Biochemist: How does a small protein grip a surface that mixes exposed leucines and aromatic rings with charged side chains? The target is a DNA alkylation repair protein from Micrococcales.

Target sequence: MTDEITAAEFHESLVALASPEQRQKYTRYFPGDDSFIGVRMGDVFALAGRVLAMPAHDIETLLESPIHEVRVGACSIMGKAATHRKASVERREELYELYLRRRDRIDTWDLVDLVAQQVVGGWLIDKPRDPLYALAGSSFWPERRTAVVSTAAFLRRGEITDTLRLARMLGDDENAAGLPRLTLLAGYLAREL

Starting minibinder: MKKLTKKELEEELAKSLLAFFKLMIKAFFQLVYDDENKEKYEKTIKDIKKAIVKLDKLISMMP

Structural biologist: It has to cover the greasy patches without stranding charges away from water. The binder's first helix runs along the site, with its second helix alongside. All structures and effects here come from computation, not experiment.

Biochemist: Do Phe28Tyr and Ile59Phe together reduce the binder's affinity?

Structural biologist: No, they are predicted to raise it, and this variant becomes the parent sequence. In the first helix, Tyr28 keeps the old contact with target Trp109 and adds Leu193. In the second, Ile59 had no stable partner, whereas Phe59 reaches target Leu164 and Leu182. Covering more hydrophobic surface may help, though neither substitution can be credited alone.

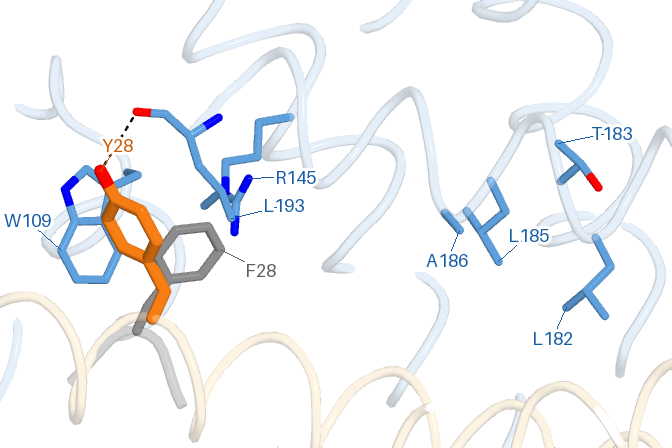
Phe28Tyr near target Trp109 and Leu193, with the old side chain gray, the new one orange and target residues blue. In every panel, a dashed line is a polar contact in that particular model; some don't hold up in repeat predictions, and the text doesn't count them.

Biochemist: Are Leu17Val, Ile25Val and Glu36Tyr likely to reinforce the interaction?

Structural biologist: No, they likely undermine it severely. The shorter first-helix valines lose target Ile160 and Asp113, respectively, and loop residue 36 gives up salt bridges to target Lys25 and Arg40. The whole binder also shifts.

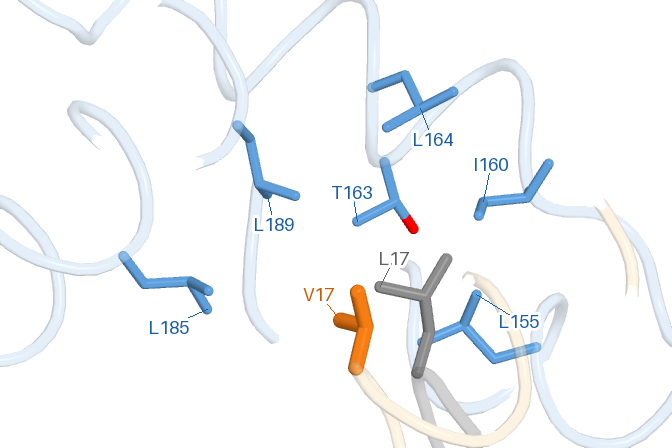
Leu17Val near target Leu155 and Ile160.

Biochemist: Does Glu36Asp leave binding better or worse than in the parent sequence?

Structural biologist: Neither; predicted binding is about equal. The shorter acid still pairs with target Lys25 but loses Arg40, suggesting that bridge is dispensable. Glu36 stays.

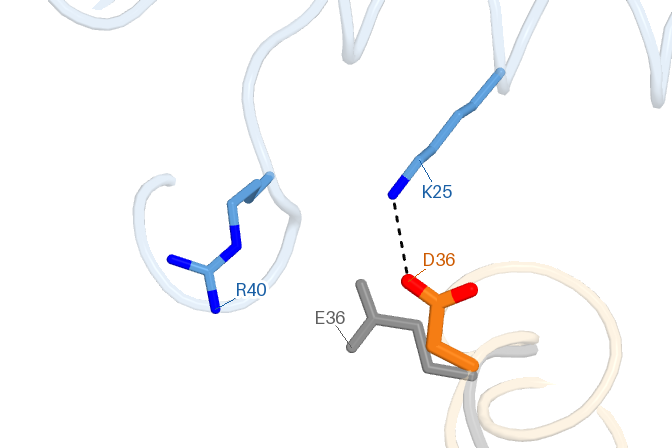
Glu36Asp near target Lys25 and Arg40.

Biochemist: Should Phe21Trp, Tyr33Glu and Asp56Lys go into affinity maturation?

Structural biologist: No, predicted binding falls sharply, and the binder moves. In the first helix, Trp21 gains target Val149 but loses Leu185 and Leu189. Glu33 abandons tyrosine's contacts with target Tyr26 and Trp109 and its hydrogen bond to Asp110, bonding to the Arg40 backbone instead. An acid probably replaces that ring poorly. Position 56, in the second helix, stays out of contact.

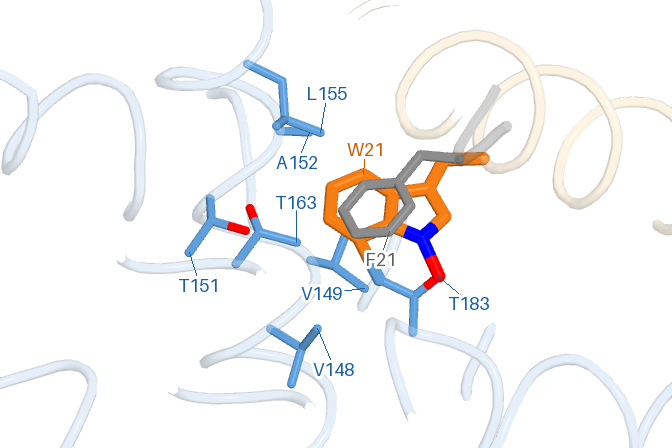
Phe21Trp near target Val148, Val149, Ala152 and Leu155.

Biochemist: Frankly, is Phe21Ile bad news for binding?

Structural biologist: No, good news: modelled binding rises, and Ile21 enters the parent sequence. Phenylalanine lay against target Val148, Ala152, Leu155, Leu185 and Leu189, while isoleucine only grazes Ala152, Leu155 and Leu185. Those contacts don't explain the gain; perhaps less bulk lets the helix settle.

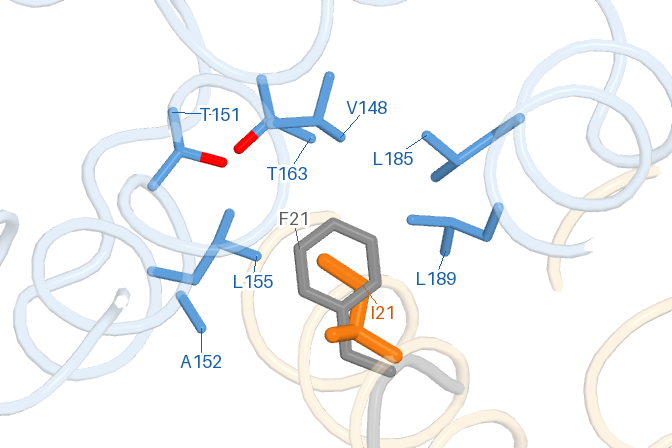
Phe21Ile near target Ala152, Leu155 and Leu185.

Biochemist: Do Phe20Trp, Met24Lys and Met62Gln lower affinity?

Structural biologist: Yes, the predicted drop is large, with no reliable placement of the binder. Phe20, in the first helix, rested on target Leu182 and Leu185, while neither methionine had a lasting contact. Extra bulk or a new charge near those leucines could be responsible.

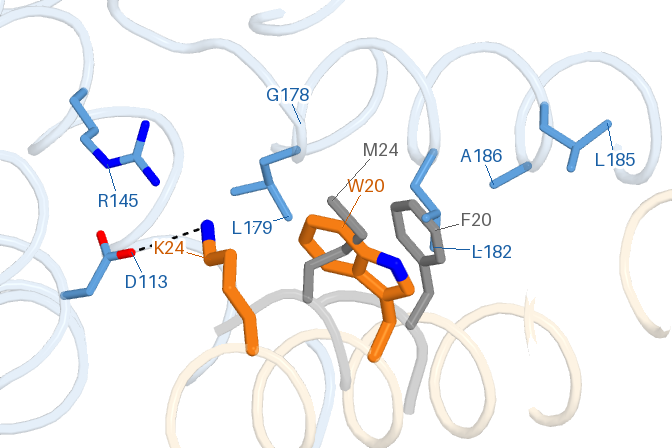
Phe20Trp and Met24Lys near target Asp113, Leu182 and Leu185.

Biochemist: Is Ala14Val likely to strengthen the interaction?

Structural biologist: No, it likely weakens it greatly. This first-helix alanine sits against Gly158 in a target loop. Valine also touches target Leu155 and Ile160, but I infer that its branched side chain crowds a close approach.

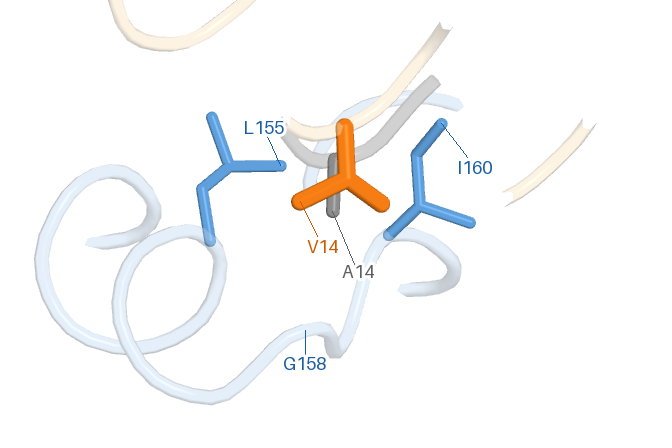
Ala14Val near target Leu155, Gly158 and Ile160.

Biochemist: Is binding better or worse with Met62Leu?

Structural biologist: It looks about equal in the model. Neither side chain holds the target from this spot in the binder's tail, and a new contact between binder Asp35 and target Tyr29 brings no evident benefit. Met62 stays.

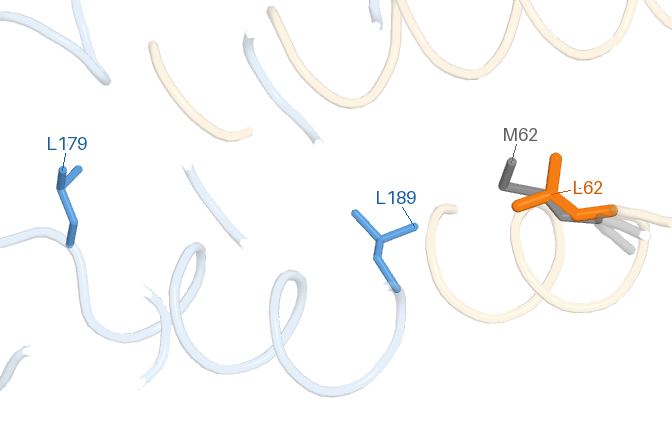
Met62Leu with target Leu179 and Leu189.

Biochemist: Are Leu17Tyr and Ile25Tyr worth taking forward?

Structural biologist: No, they are expected to damage binding badly. Leu17 nestled against target Leu155 and Ile160, and Ile25 against Asp113. With both rings, no convincing bound arrangement emerges, possibly because there is too little room.

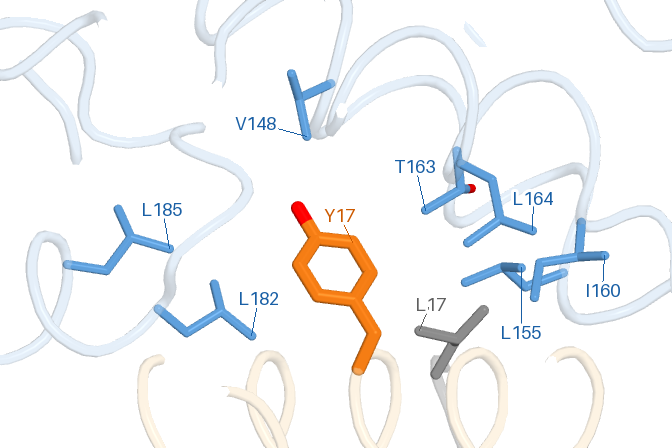
Leu17Tyr near target Leu155, Ile160 and Leu164.

Biochemist: Is Phe29Tyr bad news?

Structural biologist: No, the prediction is neutral. This first-helix phenylalanine contacts target Phe45, Trp109, Asp110 and Leu114, while tyrosine lies against Met41 and Phe45. The changed contacts bring no net advantage, so Phe29 stays.

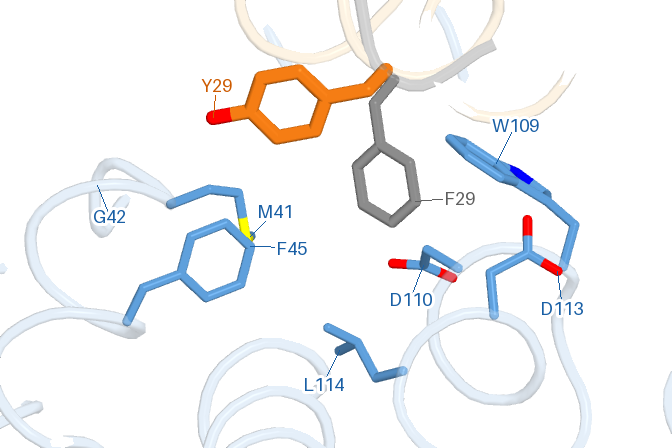
Phe29Tyr near target Met41, Phe45 and Trp109.

Biochemist: Do Phe20Asn, Leu31Lys and Tyr33Trp reduce affinity?

Structural biologist: Yes, steeply in the prediction, and the binder's position becomes uncertain. Asparagine removes the ring covering target Leu182 and Leu185. Tryptophan removes the hydroxyl suited to Tyr33's hydrogen bonds with target His68 and Asp110. Either loss could matter, whereas Leu31, late in the first helix, only brushed target Tyr29.

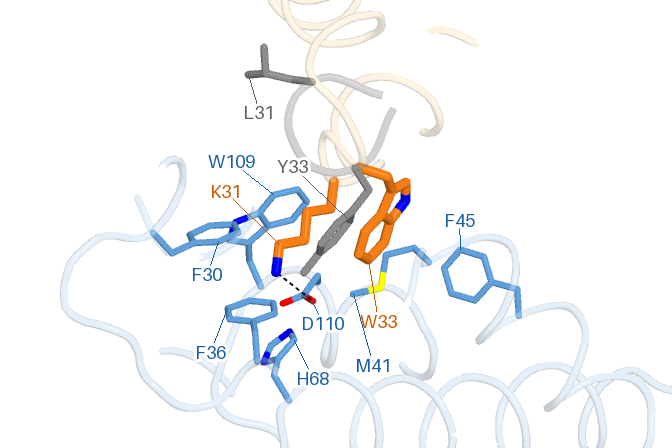
Tyr33Trp and Leu31Lys with target Phe30, His68, Trp109 and Asp110.

Biochemist: Are Glu10Asp, Ala14Asp and Leu17Tyr likely to reinforce binding?

Structural biologist: No, they likely erode it drastically, leaving no dependable model of the complex. These successive helical turns met target Leu155, Gly158 and Ile160. A charge at close-fitting position 14 and a ring at 17 are both plausible causes.

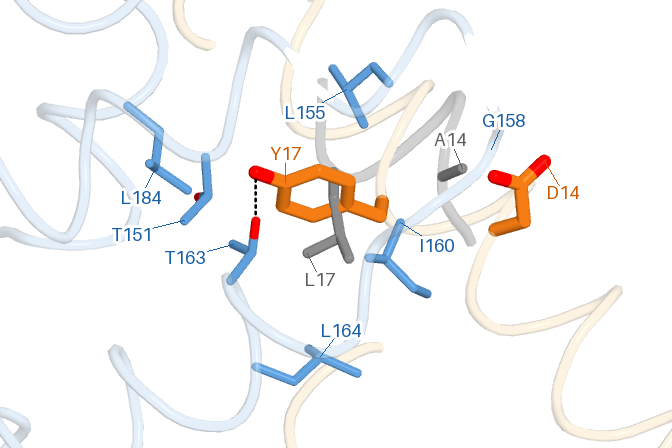
Leu17Tyr and Ala14Asp near target Leu155, Gly158 and Ile160.

Biochemist: Do Leu17Phe and Ile25Tyr bind better or worse than the parent sequence?

Structural biologist: Much worse, by prediction, again without a trustworthy placement. Omitting the hydroxyl at 17 doesn't rescue the pair. Bulk against target Leu155 and Ile160 may be the trouble, but so may Tyr25 beside Asp113.

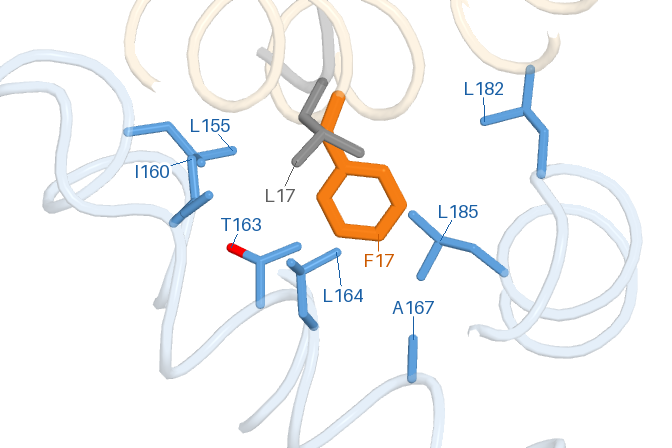
Leu17Phe laid onto the parent's binding position, near target Leu155, Ile160 and Leu164.

Biochemist: Should Leu4Phe, Phe29Trp and Met61Gln go into affinity maturation?

Structural biologist: Yes, they are predicted to boost binding, and all join the parent sequence. Trp29 keeps target Phe45, Trp109, Asp110 and Leu114 and adds Met41. Positions 4, near the amino terminus, and 61, in the second helix, make no persistent contact before or after. Elsewhere, binder Asp35 gains a salt bridge to target Arg28, and binder Phe59 reaches Leu193. The broader ring is a plausible contributor, but no variant isolates it.

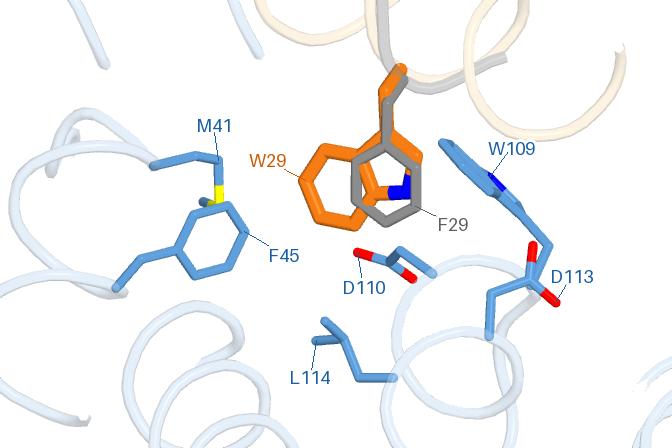
Phe29Trp near target Met41, Phe45, Trp109 and Leu114.

Biochemist: Are Ala14Gln and Ile21Val bad news?

Structural biologist: Yes, modelled binding suffers. Gln14 hydrogen-bonds to the backbone of target Leu155 and reaches Ile160, while Val21, like isoleucine, makes only light contact. The binder shifts, with its Leu17 gaining target Thr163 and Leu164 but its Leu18 losing Ala152 and its Phe59 losing Leu189. The new bond may not repay that displacement.

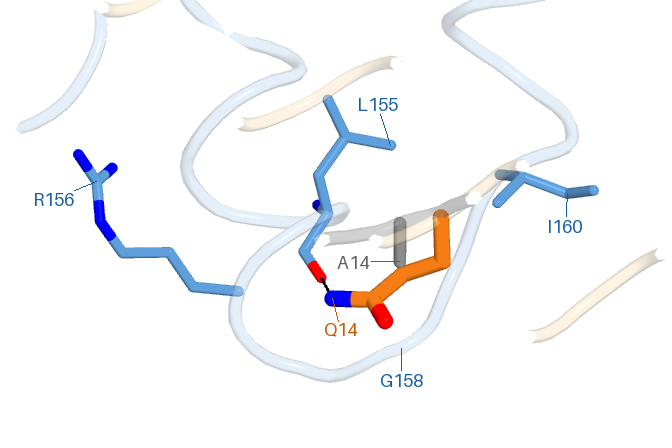
Ala14Gln near target Leu155, Gly158 and Ile160.

Biochemist: Does Asp56Glu reduce affinity?

Structural biologist: No, computed affinity is essentially unchanged. The longer acid just reaches target Tyr188, where aspartate had no partner, and binder Met62 loses target Leu193. Asp56 stays.

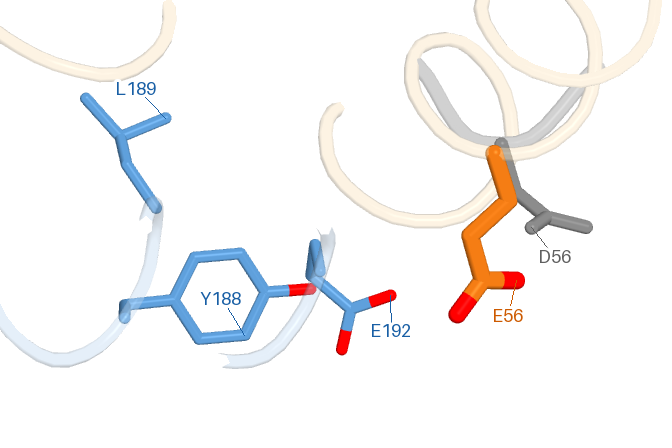
Asp56Glu near target Tyr188, Leu189 and Glu192.

Biochemist: Are Leu17Val, Leu31Thr and Leu55Glu likely to reinforce the interaction?

Structural biologist: No, they likely undermine it heavily. Val17 trades target Ile160 for Leu182, and Thr31 still touches target Tyr29 but loses the backbone hydrogen bond. In the second helix, Leu55 had no firm target contact, whereas Glu55 puts a charge against target Leu182, probably an unfavorable pairing. Binder Phe59 and Met62 also lose target Leu193.

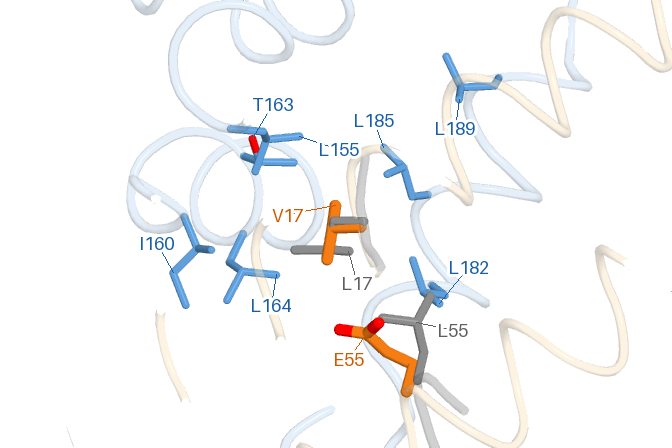
Leu17Val and Leu55Glu near target Leu155, Ile160 and Leu182.

Biochemist: Which design is best overall?

Structural biologist: The one carrying Leu4Phe, Phe21Ile, Phe28Tyr, Phe29Trp, Ile59Phe and Met61Gln. It has a confidently modelled interface and is predicted to bind far better than the starting design.

Final sequence: MKKFTKKELEEELAKSLLAFIKLMIKAYWQLVYDDENKEKYEKTIKDIKKAIVKLDKLFSQMP

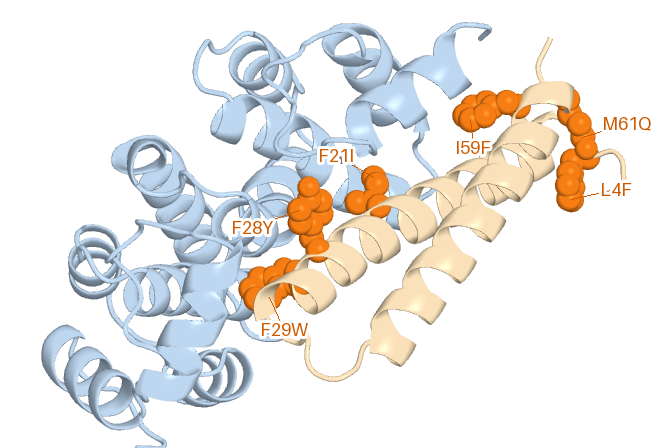
The final complex, with the target pale blue, the binder pale orange and side chains changed from the start as orange spheres.

Biochemist: So what does this target want from a binder?

Structural biologist: The predictions favor a helix with small or aliphatic side chains at one end of its binding face and aromatic ones at the other. Binder Ala14, Leu17 and Leu18 fit around target Leu155, with isoleucine preferred to phenylalanine at 21. Binder Phe20 covers target Leu185, and Ile25 meets Asp113. Binder Tyr28, Trp29, Val32 and Tyr33 surround target Trp109, with Tyr33 also hydrogen-bonding to His68 and Asp110. From the second helix, Phe59 covers target Leu164, Leu189 and Leu193.

The predictions argue against enlarging position 14. They also discourage replacing Leu17, Phe20, Ile25 or Tyr33, or putting charge against the target's leucines, although that evidence comes from combined substitutions. Conservative changes at 36, 56 and 62 make little difference in the models, which seem to reward a good fit more than added contact.